Designing a nanobody against an ArsR/SmtB family regulator

The binder covers a surface made of several helices, a short loop and the long tail of an ArsR/SmtB family metalloregulator from Halieaceae. This patch mixes charged side chains with nonpolar ones.

Target sequence: MDAHQVFSVLANETRLRCLNLVLRYDEICVCELVDTLGISQPTVSKALSALKQAGILADRRDARWTYYRKNPAMPEWIGAIVSSTLRHLRHLEPYRGDSDRFVPQMAMGGGGKCAV

The binder is a nanobody with three recognition loops, CDR1 to CDR3.

Starting design: QVKLEESGGGSVQAGGSLRLSCAASGHISSDHVMGWFRQVPGKEREGVARIKVSSGYTWYADSVRDRFTISQDNAKNTVYLQMNSLKLEDTAIYYCTLMELPDDIFERVKDVWGQGTQVTVSS

Residues are numbered sequentially along each chain, without an antibody numbering scheme. Every structure and binding verdict here is computed, and none is measured. Each mutant carries substitutions in the binder and is compared with the incumbent, the best design so far.

1. Does R108L, in CDR3, tend to improve or spoil predicted binding? Prediction: it seems to do neither. Arg108 forms a salt bridge with the target's Asp26, whereas leucine simply rests against that residue. The charge pairing appears dispensable, and the starting design remains the incumbent.

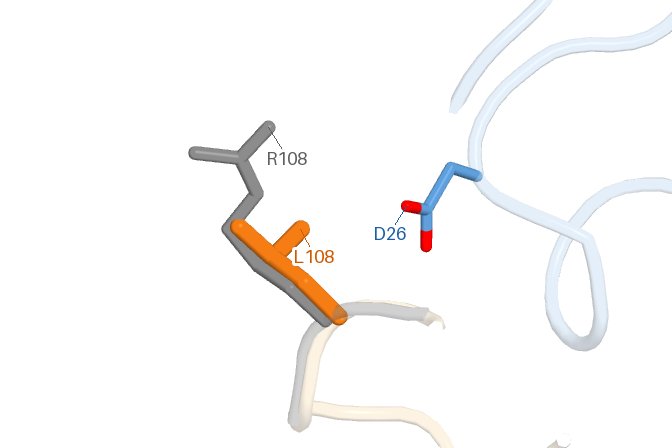
R108L beside target Asp26, with the old side chain gray, the new one orange and target residues blue. These views use one predicted model apiece and draw its polar contacts as dashes; the text follows the consensus of the predictions, so the two can differ.

2. Which better describes R50L+S54R, in CDR2: a stronger predicted binder than the incumbent, or a weaker one? Prediction: a far weaker one. Arg50 donates a hydrogen bond to the backbone of target Pro104, which leucine's side chain cannot do, while Ser54 only grazes target Asp100. The mutant yields no reliable bound structure, so the lost bond is only a suspect.

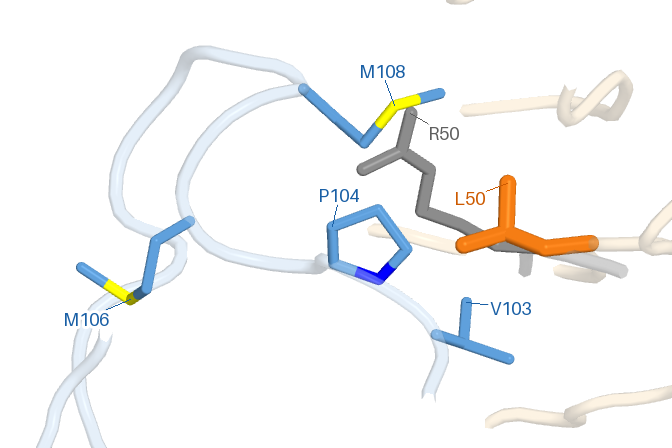
R50L with target Val103, Pro104, Met106 and Met108.

3. Is V109T, in CDR3, expected to strengthen or weaken binding? Prediction: neither; it stays about the same. Val109 lies against target Tyr25 and Asp26 and hydrogen-bonds to Asp26 through its own backbone. Threonine, similar in shape, keeps that bond and trades the packing for a side-chain hydrogen bond to Asp26, apparently an even exchange.

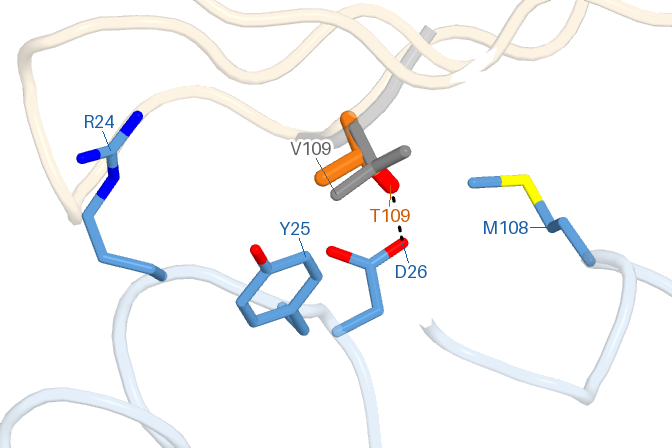
V109T with target Arg24, Tyr25, Asp26 and Met108.

4. Would Y57F+L101G, spanning CDR2 and CDR3, tighten or loosen the modelled grip? Prediction: loosen it greatly. Tyr57 sits against target Asp100 and Arg101; Leu101 rests on target Tyr25 and makes a backbone hydrogen bond to Arg24. No trustworthy complex emerges for the mutant. Glycine removes a whole side chain and makes a loop more flexible, but this pair alone cannot assign blame.

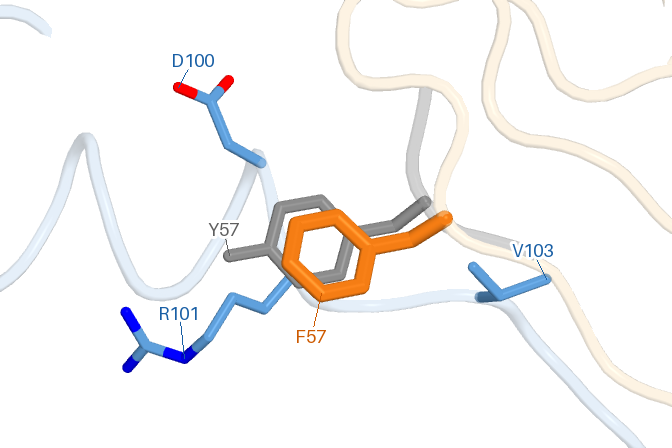
Y57F with target Asp100, Arg101 and Val103.

5. Is T58L+D103W, in CDR2 and CDR3, likely to improve or spoil binding? Prediction: it tends to spoil it. Position 58 only brushes target Val103, before and after. Tryptophan at 103 still leans on target Arg90 and adds a backbone hydrogen bond there, but gives up the aspartate's salt bridge. Either substitution could be responsible.

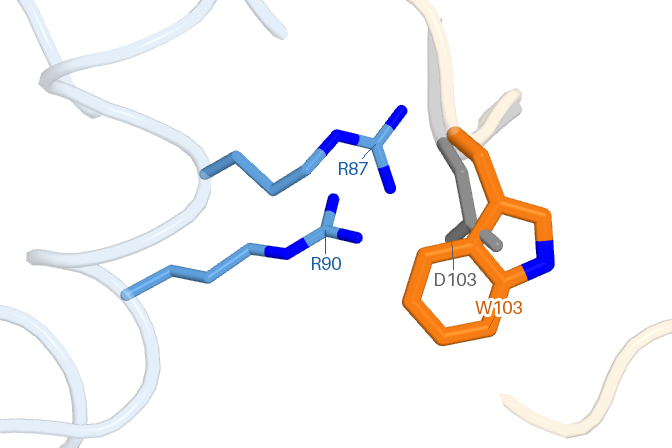
D103W with target Arg87 and Arg90.

6. Does F106W, in CDR3, make a stronger or weaker predicted binder? Prediction: neither; it binds equivalently. Phe106 lies over target Gly79, where the absence of a side chain leaves room for a ring. Tryptophan also reaches target Lys70 and Met74, and contacts shift elsewhere, but the broader footprint brings no clear benefit.

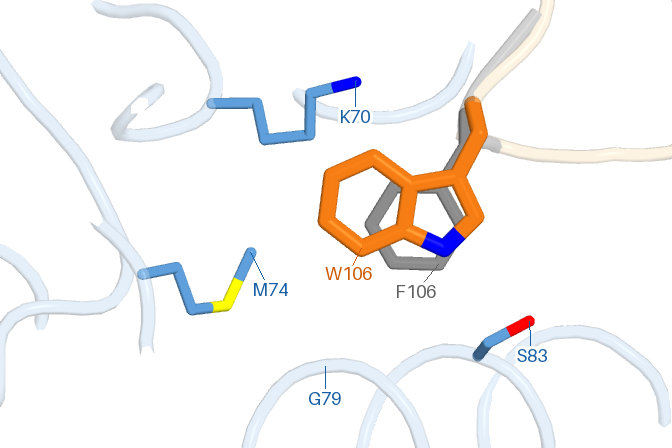
F106W with target Lys70, Met74, Gly79 and Ser83.

7. Is K52I+L101I, in CDR2 and CDR3, predicted to strengthen or weaken binding? Prediction: weaken it sharply. Lys52 hydrogen-bonds to target Tyr25 and the backbone of Ser99, a job isoleucine cannot do. The second substitution reshapes the binder side chain lying on that same tyrosine. With no dependable model of the complex, their effects cannot be separated.

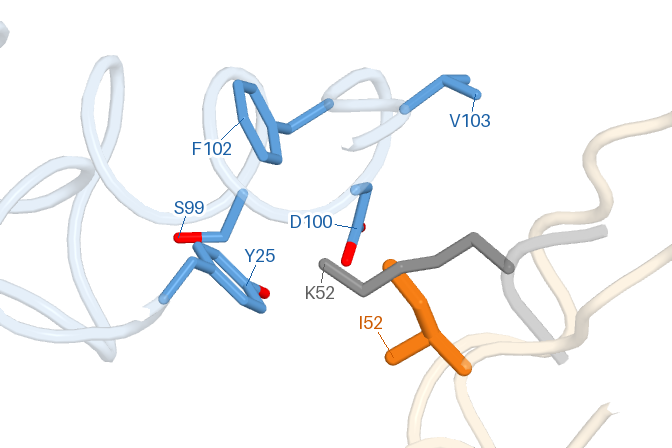
K52I with target Tyr25, Ser99, Asp100, Phe102 and Val103.

8. Would E107L, in CDR3, tighten or loosen the predicted grip? Prediction: neither, likely. Glu107 hardly reaches target Lys70, and leucine finds no lasting partner. The binder's Trp59 picks up a hydrogen bond to target Gln105, without evident gain. A nonpolar side chain presumably helps little when it has nothing to cover.

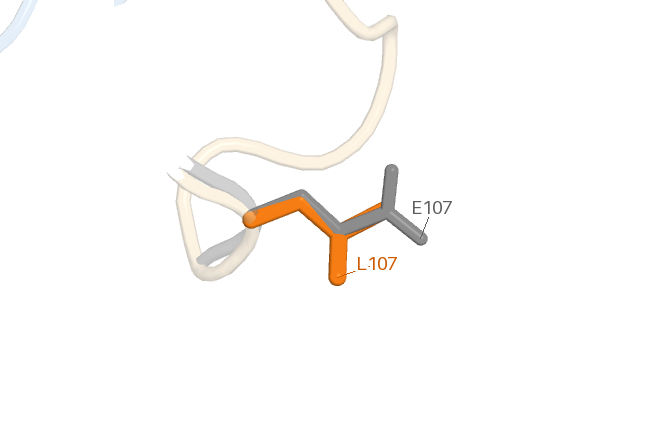
E107L, with no target residue near enough to draw.

9. Does R108Y, in CDR3, tend to improve or spoil modelled binding? Prediction: it seems to do neither. Tyrosine replaces the salt bridge to target Asp26 with simple packing, as leucine does. This position evidently accepts charged, aliphatic and aromatic side chains.

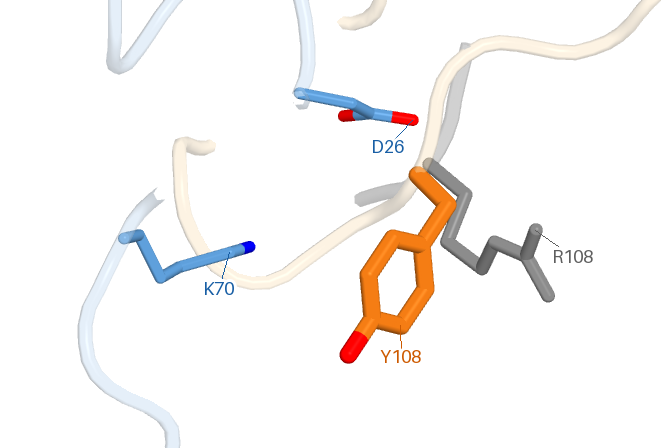
R108Y with target Asp26 and Lys70.

10. Which better describes V109H, in CDR3: a stronger predicted binder or a weaker one? Prediction: a weaker one. Histidine still touches target Asp26 and reaches Ala107, bonding to its backbone, but loses the packing on Tyr25 and the backbone bond to Asp26. Gains elsewhere do not compensate. Since threonine keeps the Asp26 backbone bond and is tolerated, a compact side chain that preserves it may be what matters.

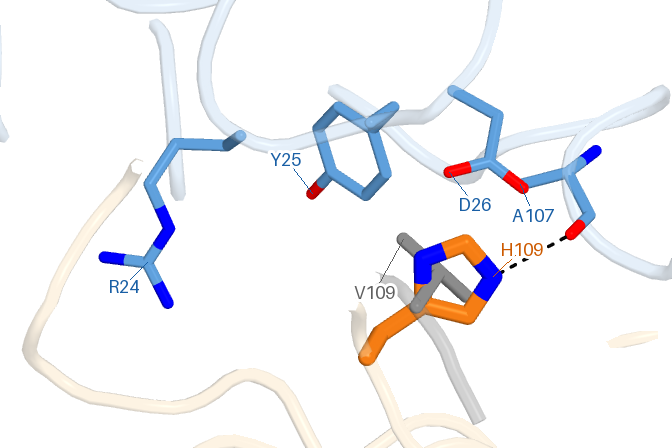
V109H with target Arg24, Tyr25, Asp26 and Ala107.

11. Is R50T+S54R, in CDR2, expected to strengthen or weaken binding? Prediction: weaken it substantially. Threonine touches target Met106 but loses arginine's hydrogen bond to the Pro104 backbone, and the binder's Trp59 slips off target Val103. Arg54 makes no persistent contact. A looser hold on the target's tail is a plausible cause, though both position 50 mutants so far also carry S54R.

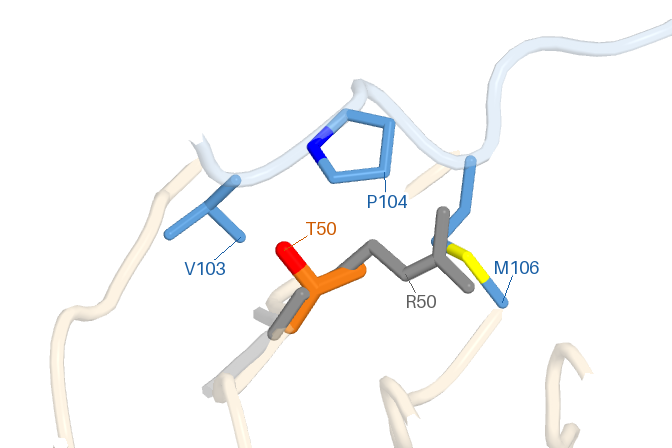
R50T with target Val103, Pro104 and Met106.

12. Would I105R+R108F, both in CDR3, tighten or loosen the computed grip? Prediction: loosen it. Ile105 nestles against target Leu23 and Ser83, with a backbone hydrogen bond to Lys70. Arginine abandons these for target Leu86 and comes close to the like-charged Arg90, which loses its salt bridge to the binder's Asp103. Phe108 has no stable partner. Given the tolerance of position 108, I105R is the likelier cause, although it is not tested alone.

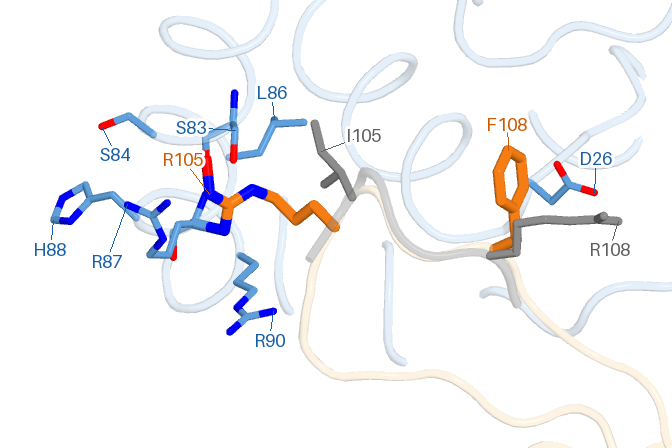
I105R+R108F with target residues including Asp26, Ser83, Leu86 and Arg90.

13. Is S54N+P102Q, in CDR2 and CDR3, likely to improve or spoil binding? Prediction: it seems to do neither. Asn54 loses serine's faint contact with target Asp100, and Gln102, like the proline, only skims target Arg24. Both sit at the margin, and the bonds gained and lost elsewhere appear to balance.

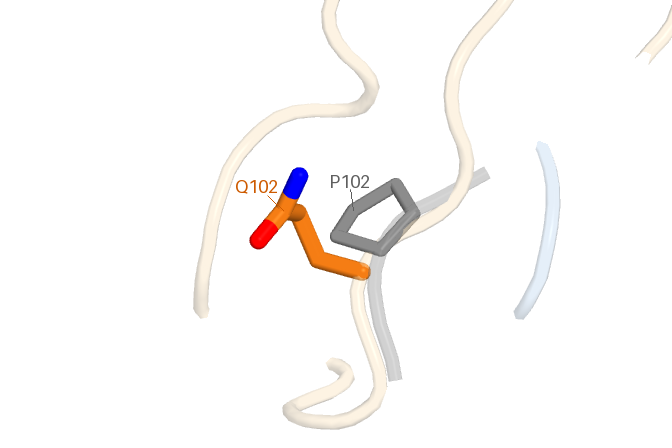
P102Q, with no target residue close enough to show.

14. Does R50M+S55K, in CDR2, make a stronger or weaker predicted binder? Prediction: a weaker one. Lys55 swaps serine's hydrogen bond to the backbone of target Asp100 for a salt bridge with that residue. Met50 loses the bond to target Pro104 and scarcely reaches Val103. Every mutant lacking Arg50 has now fared worse, which suggests that it matters, though it never changes alone.

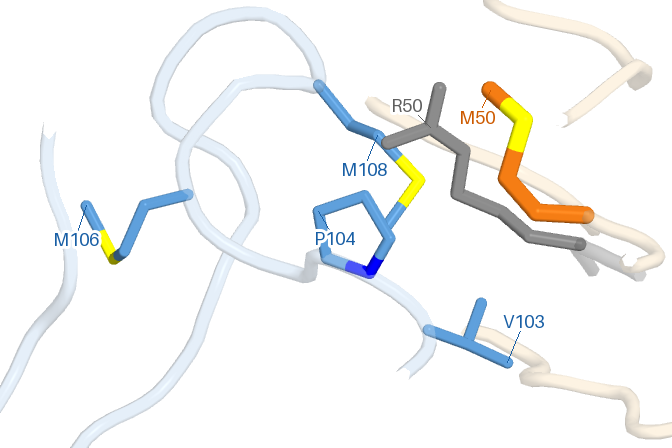
R50M with target Val103, Pro104, Met106 and Met108.

15. Is D103I, in CDR3, predicted to strengthen or weaken binding? Prediction: neither; it stays about the same. Isoleucine keeps the packing against target Arg90 without the salt bridge. Loss of that bridge is therefore an unlikely explanation by itself for T58L+D103W, where tryptophan's bulk or the change at position 58 may be the problem.

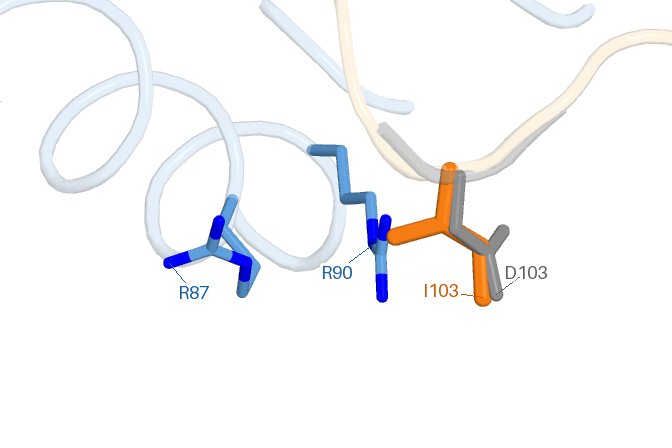
D103I with target Arg87 and Arg90.

16. Would Y57F alone, in CDR2, tighten or loosen the modelled grip? Prediction: neither, likely. Phenylalanine covers target Asp100 and Arg101 just as tyrosine does, so the hydroxyl seems unnecessary. This points to the glycine as the main liability in Y57F+L101G.

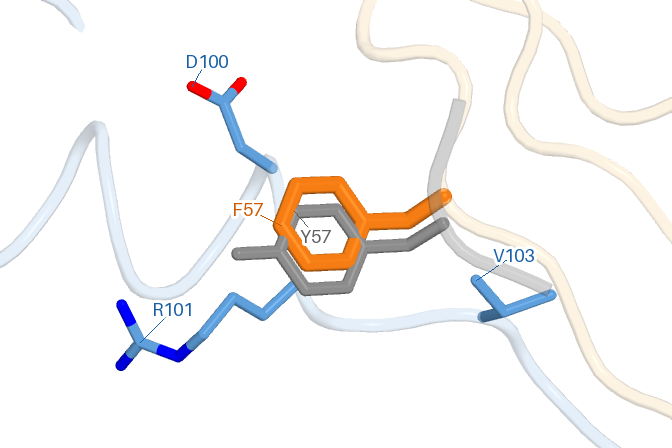
Y57F with target Asp100, Arg101 and Val103.

17. Does W59M+L101V, in CDR2 and CDR3, tend to improve or spoil predicted binding? Prediction: it tends to improve it. Trp59 touches target Val103 and Gln105; methionine adds Pro104 and Met106, perhaps because a flexible chain follows the tail better than a rigid ring. Val101 packs against both target Arg24 and Tyr25, though leucine's backbone bond to Arg24 is gone. The binder's Asp31 also gains a salt bridge to target Arg96. Neither substitution can take sole credit, and both are carried forward in the new incumbent.

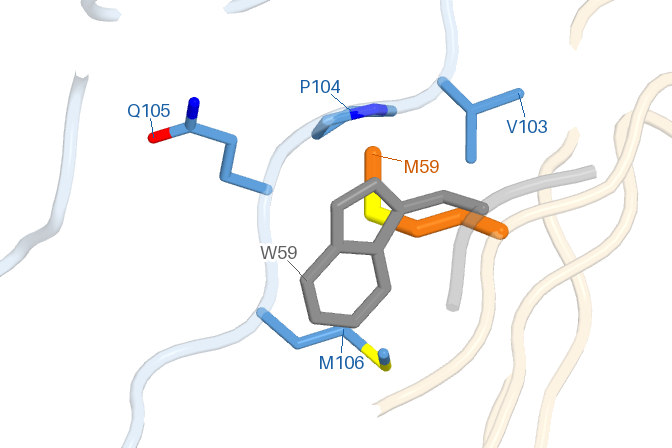
W59M with target Val103, Pro104, Gln105 and Met106.

18. Which better describes K52N, in CDR2: a stronger predicted binder than the new incumbent, or a weaker one? Prediction: a far weaker one. Lys52 now bonds to target Tyr25 and the backbones of Ser99 and Phe102. The shorter, neutral asparagine keeps the backbone bonds but loses Tyr25. Other links vanish too, including binder Asp31 to target Arg96 and binder Met59 to target Pro104. Lysine's reach and charge probably tie the target's loop and tail together, which also fits the result for K52I+L101I.

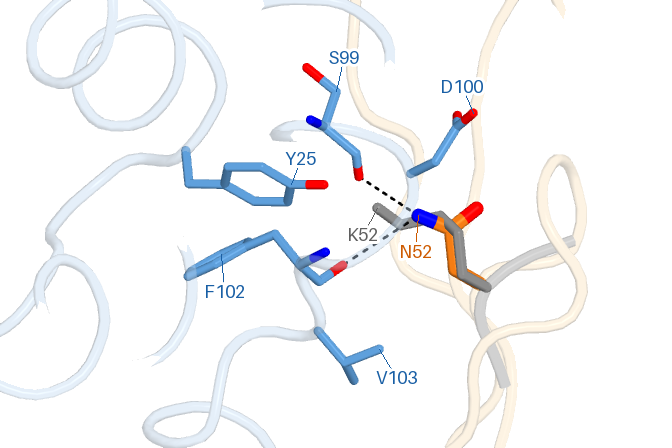
K52N with target Tyr25, Ser99, Asp100, Phe102 and Val103.

19. Is S54R alone, in CDR2, expected to strengthen or weaken binding? Prediction: strengthen it. In the incumbent, Ser54 hydrogen-bonds to target Asp100, while arginine holds no steady contact. The binder's Tyr57 regains its packing on Asp100, and its Met99 settles against target Tyr25. Attraction to the nearby aspartate might help, but the contacts do not clearly explain the gain. The substitution is kept. Although the background differs, this result suggests that the earlier S54R pairs suffer from losing Arg50.

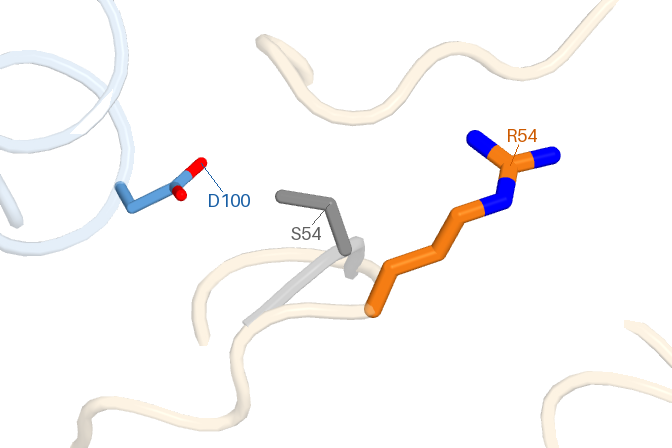
S54R with target Asp100.

The best design overall is S54R+W59M+L101V. It has a confidently modelled interface and is predicted to bind far better than the starting design.

Final design: QVKLEESGGGSVQAGGSLRLSCAASGHISSDHVMGWFRQVPGKEREGVARIKVRSGYTMYADSVRDRFTISQDNAKNTVYLQMNSLKLEDTAIYYCTLMEVPDDIFERVKDVWGQGTQVTVSS

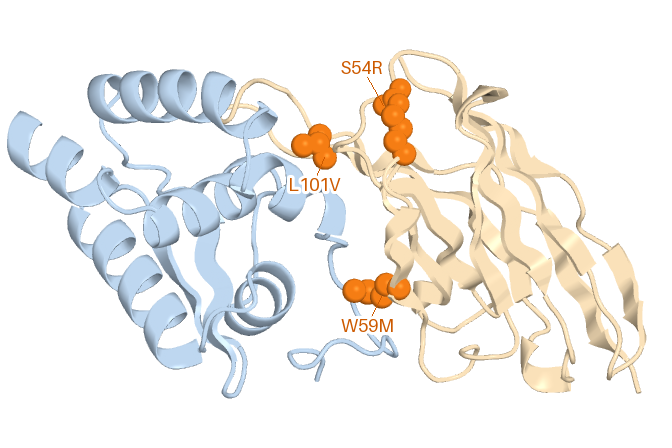
The whole final complex, with the target pale blue, the binder pale orange and the side chains that differ from the start as orange spheres.

What does this target want from a binder? The predictions favor long, positively charged hydrogen-bond donors facing the exposed backbone of its tail. The binder's Lys52, which also reaches target Tyr25, has the most direct support, followed by Arg50 beside target Pro104. They also favor flexible Met59 along the tail together with compact Val101 against target Arg24 and Tyr25, and arginine at binder position 54.

Elsewhere, the predictions favor retaining nonpolar Ile105 against target Leu23 and Ser83, and a small branched residue at binder position 109 that preserves the backbone bond to target Asp26. Either aromatic ring tested serves at binder positions 57 and 106. The salt bridges from Asp103 and Arg108 each appear optional, and position 107 seems to contribute little.

The models argue against shortening or neutralizing binder positions 50 and 52, and against histidine at 109. On evidence from paired substitutions, they also discourage glycine at 101 and a positive charge at 105, near the target's Arg90.